Interviewer: The chemical problem here is a mixed surface. The site on the target, Chloroflexota transcription elongation factor GreA, centers on a greasy loop at P147 and N148, flanked by P128, V144 and A146. Around it sit acids, E100 and E106, and bases, R126 and R131. A binder has to bury the grease without leaving those charges unanswered. GreA helps stalled RNA polymerase resume transcription. The sequences are these.

Target: MIKEKVNETAYITPRGVAKIEAELSYLKNTKRPDIIERLQDSLAGGDWIDNTEYLSVQDELAFVDGRIQELAYILRHAELIQPGEIDGIIRLGSTVVVQEEGAELETYTVVGPPEADPSNGLISNRSPLGRALVNHTIGDDVVVNAPNGVMRFRIIAVS
Starting binder: SRRERDRRFRRYYAMYGPEPFPGGMTEEEFFERYREMFRRMAEEENDPDAPPYSEEELRRMWEAWKAAEAR

Backbone model:
């Protein structure tokens, strides 16, 4: 039954909802329109079309549209929970939305080492970030102590 | 910039850092993977604002960090 797969539950806090809504608003109302304007400018620039520039802007648009779809899916399907509830604990197989101080939201899926592919968002549960995330819950702050400094993340959503 | 270089390395470490258990990624494997990433960056993308650490800088930083952690 195809519909069974779309019922997987993701969890989010009220603060997490607010953060995702803010990112969506930024992407929809600021970033995407800027990209569309740049795309139009690349086409209006005269007899010369720099295929590299045009293709680069098209790739950026596709990335932003994919990000919008991802965040909208979380909001549409996520179950609201309060901080401190048992649901939303990160474990192997969890998909986590995190935010580093002053940075954009990032999405990772925690997997076993053979499946790790960090460039596509699949981080090992044994990596420094994976170890820091596992067994924490929505609303927690986690820390990675790297050789050249400390990274701090807030857990925004878990599914 | 130096700030972006530092941030890029911290992210690399966070995602790829050596495993602490027997049978996991060794330090040599970690540095080999970083060198390969650096080589690909130089070939595919030239980002003058965030050049990677040199191998000497990286090893110096790593050894200092390990020494501090051992205390």
């Amino acid at each position: 039954m195809i519909k069974e797969k779309v019922n997987e539950t993701a969890y989010i806090t009220p603060r997490g909802v607010a953060k995702i809504e803010a990112e969506l608003s930024y992407l929809k109302n600021t970033k995407r329109p800027d990209i569309i304007e740049r795309l139009q400018d690349s086409l209006a620039g005269g007899d010369w079309i720099d295929n590299t520039e045009y293709l680069s802007v098209q790739d950026e648009l596709a990335f932003v549209d994919g990000r919008i779809q991802e965040l909208a899916y979380i909001l549409r399907h996520a179950e609201l929970i309060q901080p401190g509830e048992i649901d939303g604990i990160i474990r192997l197989g969890s998909t986590v939305v995190v935010q580093e101080e002053g940075a954009e939201l990032e999405t990772y899926t925690v997997v076993g080492p053979p499946e790790a592919d960090p460039s596509n968002g699949l981080i090992s549960n044994r990596s420094p970030l994976g170890r820091a995330l596992v067994n924490h819950t929505i609303g927690d702050d986690v820390v990675v102590n790297a050789p050249n400094g400390v990274m701090r993340f807030r857990i925004i959503a878990v599914s | 910039s130096r700030r972006e270089r530092d941030r890029r390395f911290r992210r690399y470490y966070a995602m790829y850092g050596p495993e602490p258990f027997p049978g996991g990624m060794t330090e040599e494997e970690f540095f080999e993977r970083y060198r390969e990433m650096f080589r690909r960056m130089a070939e595919e993308e030239n980002d003058p604002d965030a050049p990677p650490y040199s191998e000497e800088e990286l090893r110096r930083m790593w050894e200092a960090w390990k020494a501090a952690e051992a205390r």

Designer: One caution first: both the complexes and the verdicts on binding come from computer models, not from the bench. The starting binder is a 71-residue minibinder. Its first helix does most of the touching, helped by the loop after it and by the third helix. It is the first incumbent, and each step is judged against the incumbent of the moment.

Interviewer: Start in the first helix. What's the binding outcome of R to Q at position 11?

Designer: No meaningful shift is predicted, so the incumbent stays. The binder's R11 forms a salt bridge with the target's E106 and a hydrogen bond to Y108. Q11 gives up both and only grazes M151. Presumably the salt bridge adds little in this design.

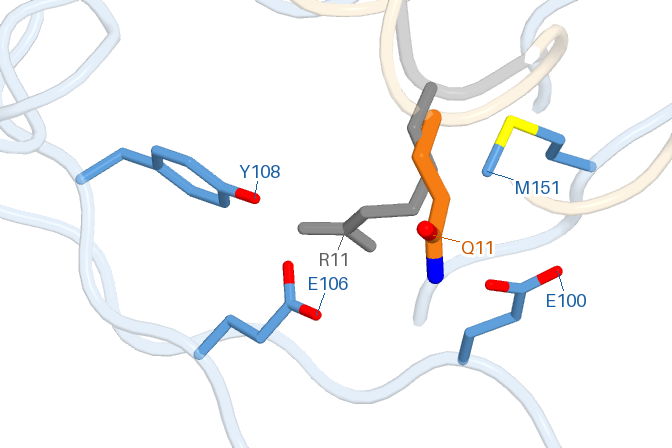
Close-up of R to Q at position 11, with the old side chain in gray, the new one in orange and the target's E100, E106, Y108 and M151 in blue. Dashes in these pictures mark polar contacts in a single prediction; the text follows the consensus of the predictions, so the two can differ.

Interviewer: Two changes together in that helix: R to Y at position 11 and Y to E at position 13. Do they reduce binding to the target?

Designer: Yes, by a large margin in the predictions, and the incumbent stays. Y13 lies against the target's P128, V144, A146 and P147. The model can't place the new side chains reliably, so there are no new contacts to read. A likely reason is that E13 puts a charge where the pocket is greasy, though the pair can't be separated.

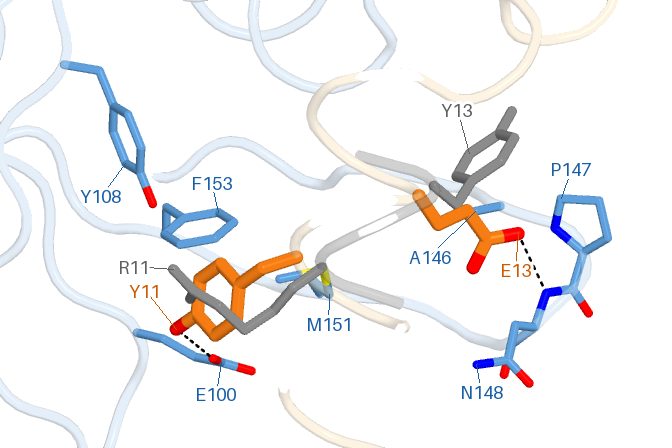
Close-up of R to Y at position 11 and Y to E at position 13, with the target's E100, Y108, A146, P147, N148, M151 and F153.

Interviewer: Good or bad for binding: Y to H at position 16, at the end of the first helix?

Designer: Neither, by prediction; the incumbent stays. Y16 rests on the target's P118, and H16 does the same. Both are flat aromatic rings, which probably explains the tie. Nearby, the backbone of P18 picks up a hydrogen bond to R131.

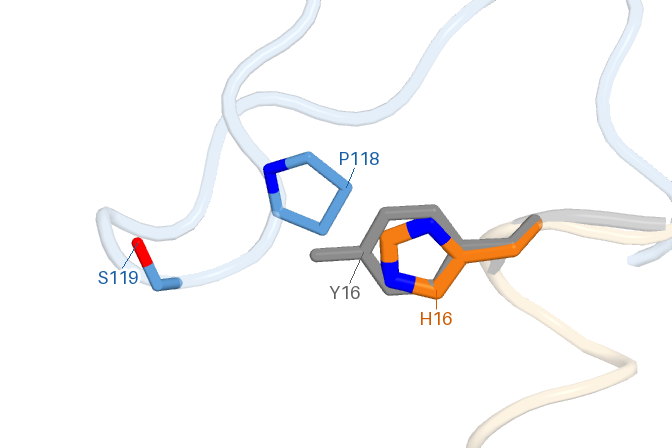
Close-up of Y to H at position 16, with the target's P118 and S119.

Interviewer: Is A to L at position 14, also in the first helix, something I'd regret ordering, binding-wise?

Designer: Not really; predicted binding is about unchanged, and the incumbent stays. A14 offers a backbone-to-backbone hydrogen bond with the target's L129. L14 keeps it and adds contact with L129, V144, M151 and F153. The contacts don't explain why so much extra grease brings no gain.

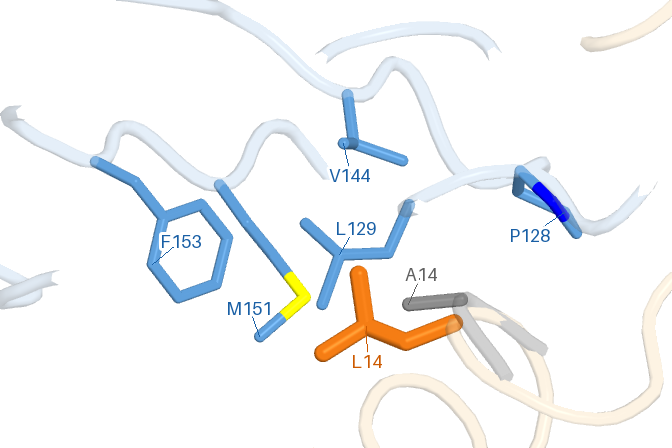
Close-up of A to L at position 14, with the target's P128, L129, V144, M151 and F153.

Interviewer: Now R to E at position 11 with M to L at position 61, in the third helix. Is that variant an improvement over the incumbent?

Designer: No, it's predicted to be on par, so nothing is carried forward. E11 loses the links to E106 and Y108 and only brushes M151. L61 still touches N148 but leaves P147. An acid facing acids ought to hurt, so the tie again suggests that position 11 carries little weight here.

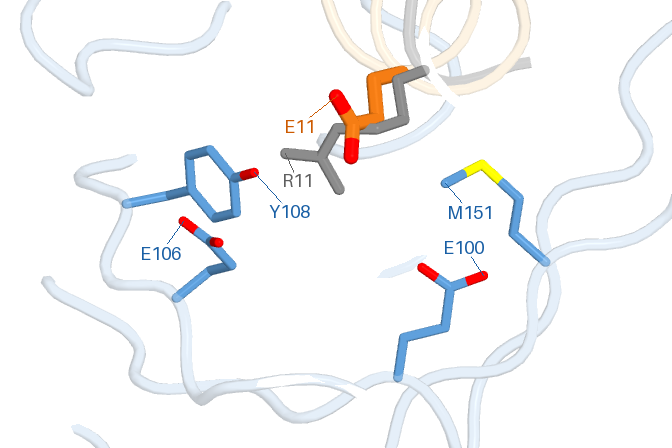
Close-up of R to E at position 11, with the target's E100, E106, Y108 and M151.

Interviewer: What's the binding outcome of R to S at position 10 plus Y to I at position 13?

Designer: A predicted reduction; the incumbent stays. R10 lies along A146, N148, G149 and M151, and its side chain hydrogen-bonds to the backbone of N148. Y13 covers the greasy pocket. Neither replacement gets a trustworthy placement. Both are smaller, so lost coverage is a plausible cause, but the blame can't be divided.

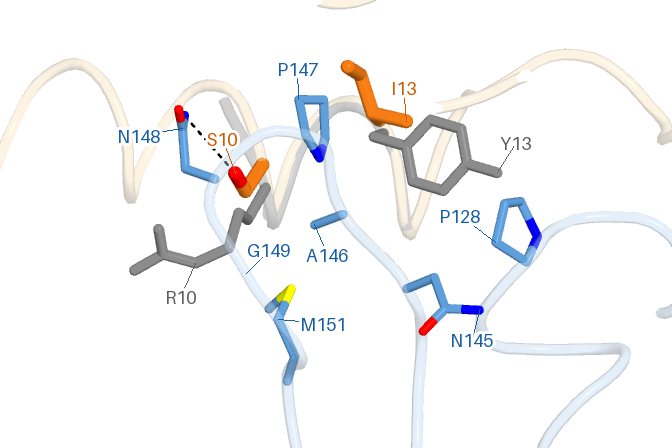
Close-up of R to S at position 10 and Y to I at position 13, with the target's P128, N145, A146, P147, N148, G149 and M151.

Interviewer: Do R to K at position 10 and Y to K at position 16 together reduce binding?

Designer: No, predicted binding holds, and the incumbent stays. K10 keeps all four of the arginine's packing partners but loses the hydrogen bond to N148's backbone. K16 still rests on P118. Lysine is also long and positive, which probably lets it stand in for R10.

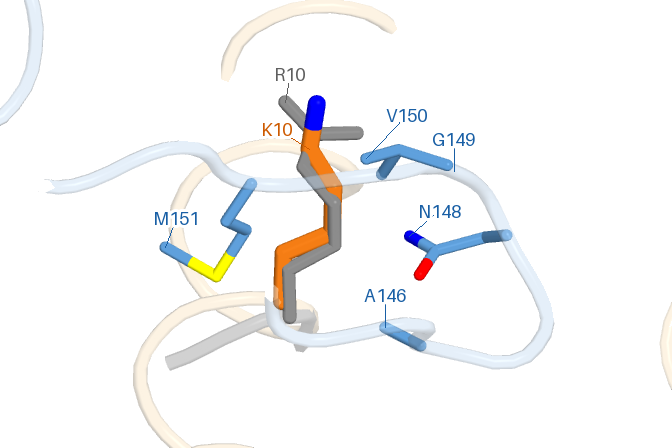
Close-up of R to K at position 10, with the target's A146, N148, G149, V150 and M151.

Interviewer: Good or bad for binding: F to T at position 9, in the first helix, with M to S at position 61?

Designer: Bad, the models predict, so the incumbent stays. F9 and M61 both press on the target's P147 and N148. T9 and S61 are small and polar, and neither is placed with confidence. Losing grease over the proline is the likely cost, but the two changes are not separated.

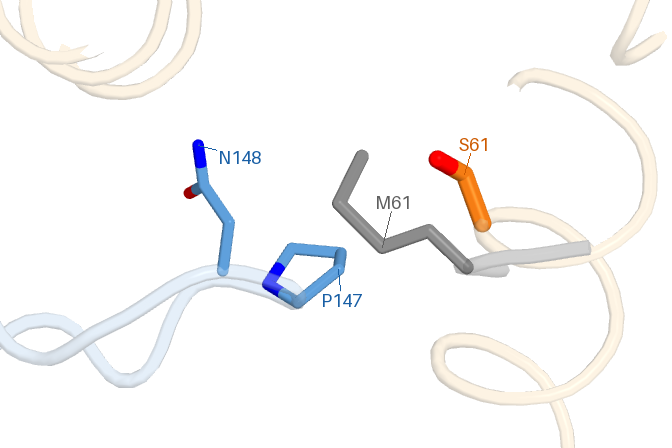
Close-up of M to S at position 61, the variant laid onto the earlier design's pose, with the target's P147 and N148.

Interviewer: Would I regret ordering Y to L at position 13 with E to D at position 19, in the loop after the first helix?

Designer: Probably; binding is predicted to get worse, and the incumbent stays. Y13 fills the pocket, while E19 forms a salt bridge with the target's R126. The new residues have no reliable placement. Leucine lacks the aromatic ring and aspartate is shorter than glutamate, so either could be the weak point.

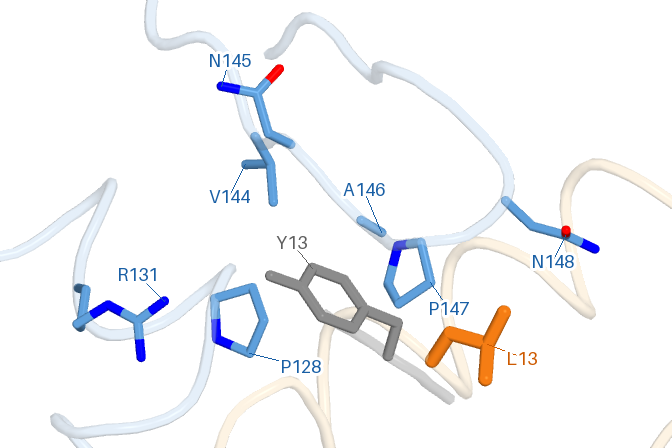
Close-up of Y to L at position 13, with the target's P128, R131, V144, N145, A146, P147 and N148.

Interviewer: Next, G to E at position 17, in that same loop, and A to R at position 68, in the third helix. Is the variant an improvement over the incumbent?

Designer: Yes, a predicted improvement, and it becomes the new incumbent. A68 has no steady contact, whereas R68's side chain hydrogen-bonds to the backbone of A146 and P147. E17, like G17, only skims P128. F30 gains P147 while F9 loses its packing. The new hydrogen bonds may help, but the gain belongs to the pair.

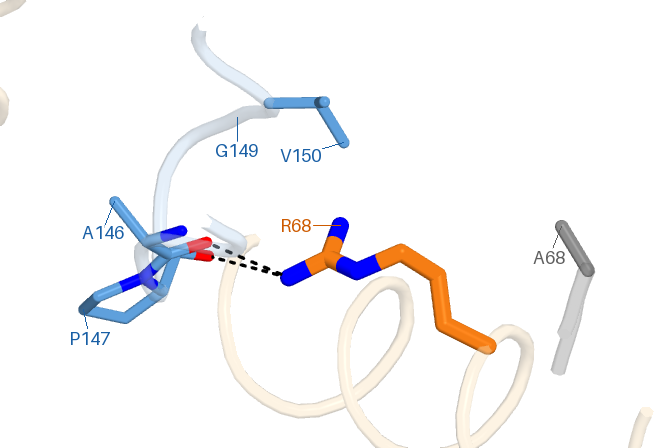
Close-up of A to R at position 68, the old binder laid onto the new pose, with the target's A146, P147, G149 and V150.

Interviewer: With E17 and R68 now in place, what's the binding outcome of Y to H at position 16?

Designer: A large predicted improvement, and H16 is carried forward. The residue itself still rests on P118, as before. Around it, F9 regains P147 and N148, M15 reaches L129, and Y34 leaves P147. The same change was neutral in the starting design, so its value seems to depend on its surroundings; the contacts don't show why.

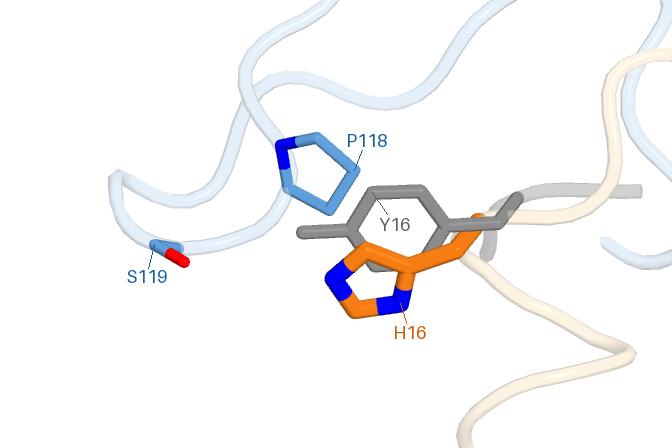
Close-up of Y to H at position 16, with the target's P118 and S119.

Interviewer: Do F to H at position 9 and P to E at position 20, in the loop, reduce binding?

Designer: Yes, severely, by prediction; the incumbent stays. H9 only grazes N148, where F9 covers P147 too. P20 packs on P128 and R131; E20 trades that for a salt bridge with R126. The new charge pairing evidently doesn't repay the combined loss of greasy contact.

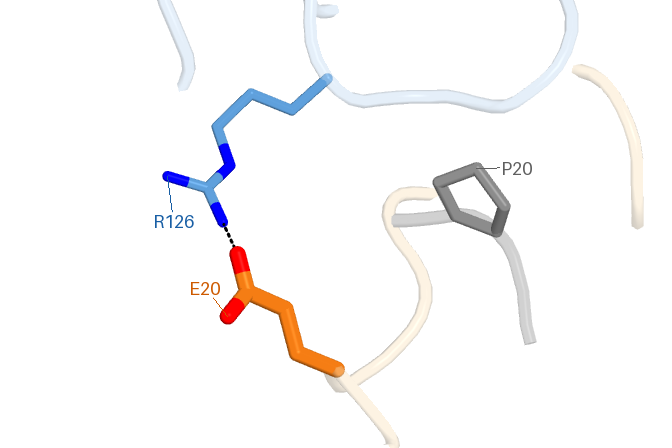
Close-up of P to E at position 20, the old binder laid onto the new pose, with the target's R126.

Interviewer: Good or bad for binding: P to G at position 18, in the loop?

Designer: Bad, as predicted, and the incumbent stays. P18 is only marginally near R126 and S127, and G18 touches nothing steadily. Elsewhere F9 loses N148 and M15 loses L129, though Y34 gains P147 and N148. Glycine is more flexible than proline, so a looser loop is a reasonable guess.

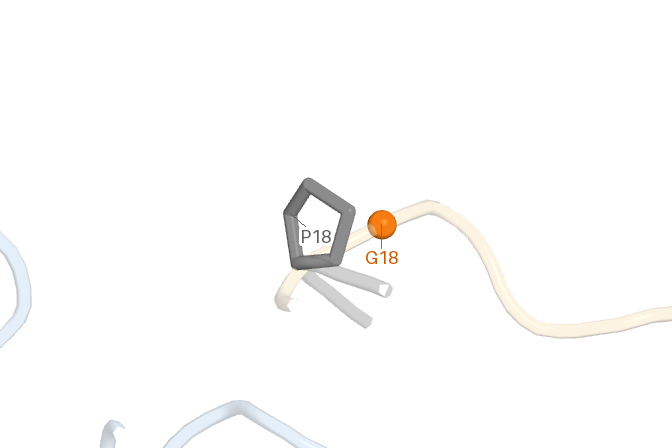
Close-up of P to G at position 18, where no target residue is close enough to be drawn.

Interviewer: Is E to M at position 17 with E to N at position 19 something I'd regret ordering?

Designer: Probably; predicted binding gets far worse, and the incumbent stays. E17 packs on P128, and E19 forms a salt bridge with R131. M17 merely skirts R126 and S127, and N19 hardly meets R131. Removing two negative charges beside the target's arginines is the likely harm, shared between the changes.

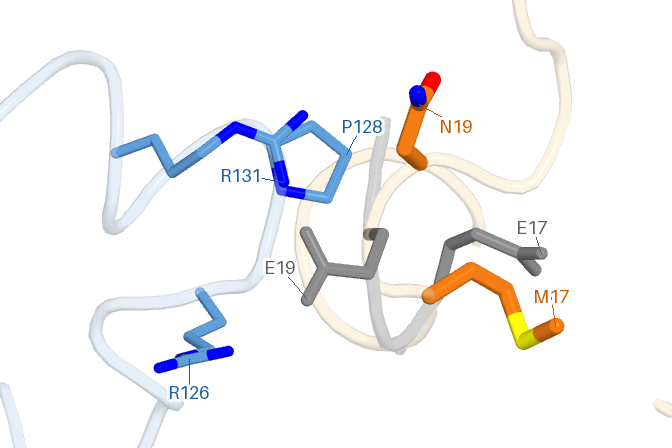
Close-up of E to M at position 17 and E to N at position 19, with the target's R126, P128 and R131.

Interviewer: M to L at position 15, in the first helix, and E to L at position 19: an improvement over the incumbent?

Designer: No, a big step backward in the predictions; the incumbent stays. L15 keeps Y108 and I123 but loses L129. L19 touches P128 and R131 and gains a backbone hydrogen bond with R126, yet gives up the salt bridge, and P20 loses its packing. Grease in place of charge may be the problem, though L15 could share the blame.

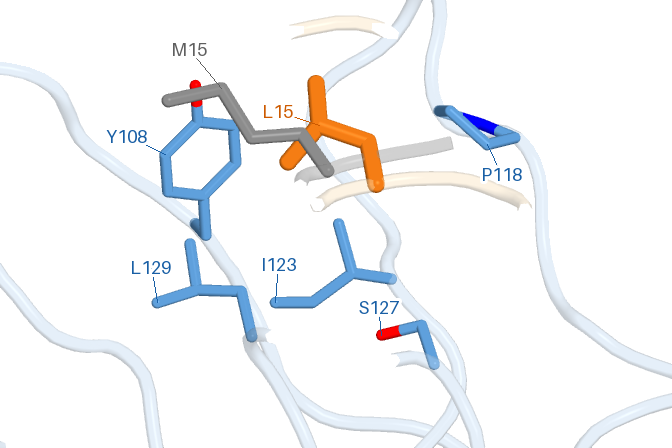
Close-up of M to L at position 15, the old binder laid onto the new pose, with the target's Y108, P118, I123, S127 and L129.

Interviewer: What's the binding outcome of P to I at position 20 and F to W at position 21, neighbors in the loop?

Designer: A large predicted reduction, so the incumbent stays. P20 packs on P128 and R131, and F21 on P147; I20 and W21 hold no steady contact. F9, M15 and R11 each lose a contact as well. Greasy character alone evidently isn't enough here; shape may matter, but the pair can't be split.

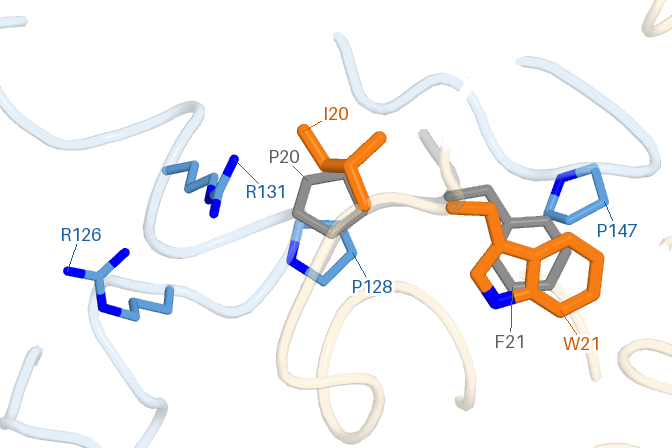
Close-up of P to I at position 20 and F to W at position 21, with the target's R126, P128, R131 and P147.

Interviewer: Does A to G at position 64, in the third helix, reduce binding?

Designer: Yes, it's predicted to, and the incumbent stays. Neither residue touches the target steadily, so the cause is indirect. Glycine tends to weaken helices, which may be why F9 and M15 lose contacts on N148 and L129.

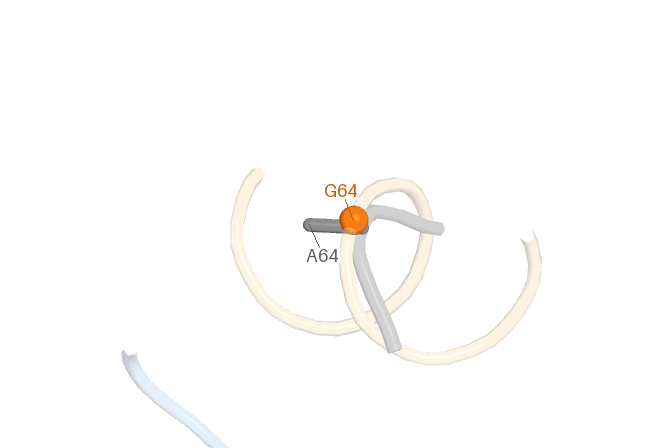
Close-up of A to G at position 64, where no target residue is close enough to be drawn.

Interviewer: Good or bad for binding: F to L at position 9 with Y to F at position 13?

Designer: Bad, and by a wide margin in the models; the incumbent stays. L9 barely reaches N148 and loses P147. F13 keeps P128, A146 and P147 but drops V144. Leucine lacks F9's ring and F13 lacks tyrosine's hydroxyl, and either loss could matter.

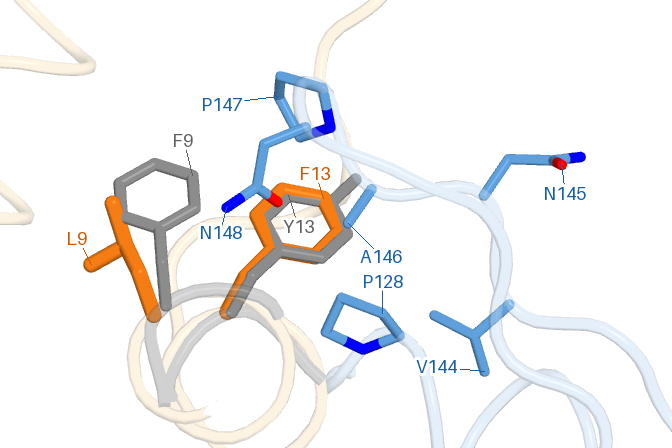
Close-up of F to L at position 9 and Y to F at position 13, with the target's P128, V144, N145, A146, P147 and N148.

Interviewer: Would I regret ordering P to E at position 52, in the loop before the third helix, with M to A at position 61?

Designer: No, it's predicted to improve binding, and it becomes the incumbent. Neither P52 nor E52 touches the target. M61 packs on P147 and N148; A61 scarcely meets P147. Y34 now covers both, and M15 reaches F153, while Y53 loses its hydrogen bond to N148. The smaller A61 may make room for Y34, but credit stays with the pair.

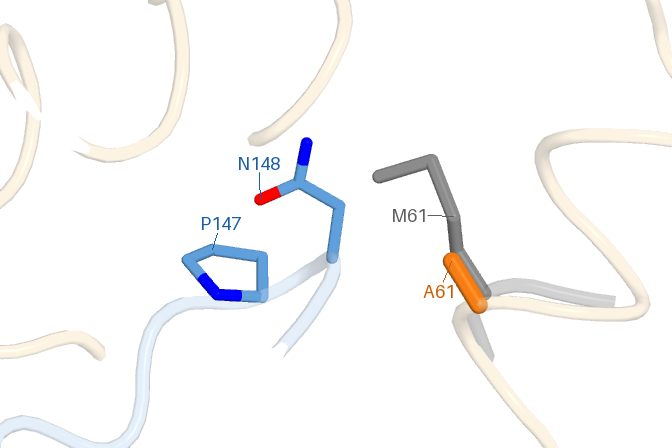
Close-up of M to A at position 61, with the target's P147 and N148.

Interviewer: So which design comes out on top overall?

Designer: This incumbent, carrying E17, R68, H16, E52 and A61. It is predicted to bind far better than the starting design, though whether it binds in reality is unknown.

Final binder: SRRERDRRFRRYYAMHEPEPFPGGMTEEEFFERYREMFRRMAEEENDPDAPEYSEEELRRAWEAWKAREAR

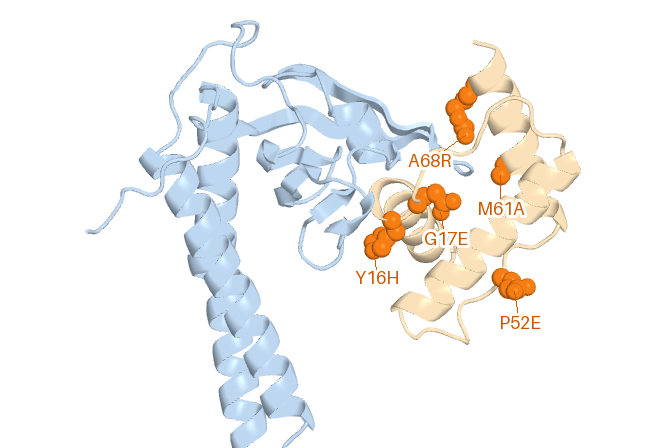
The whole final complex, target in pale blue and binder in pale orange, with the side chains that differ from the start as orange spheres.

Interviewer: What does this target want from a binder?

Designer: The predictions favor aromatic grease at its center. Keep F9 over P147 and N148, and Y13 in the pocket of P128, V144, A146 and P147. Every replacement tried at either position lost ground, though always alongside another change. Position 10 wants a long, positive side chain; lysine, tested with K16, held level.

In the loop, the predictions favor an acid at position 19 facing R126 and R131, and P20 and F21 kept as they are, again with the doubt that paired changes leave. P18 and A64 were tested alone, and glycine is best avoided at both, even though neither makes a firm contact.

An arginine at position 68, reaching the backbone of A146 and P147, is favored together with E17. Histidine at position 16 is favored in that setting, but not in the starting design. Position 61 tolerates leucine and alanine in the pairs tried, so it needn't be large. Position 11 looks forgiving of Q, and of E in a pair. What to avoid is small or polar residues at position 9, a charge at position 13, and the assumption that more grease, as with L14, must mean more binding.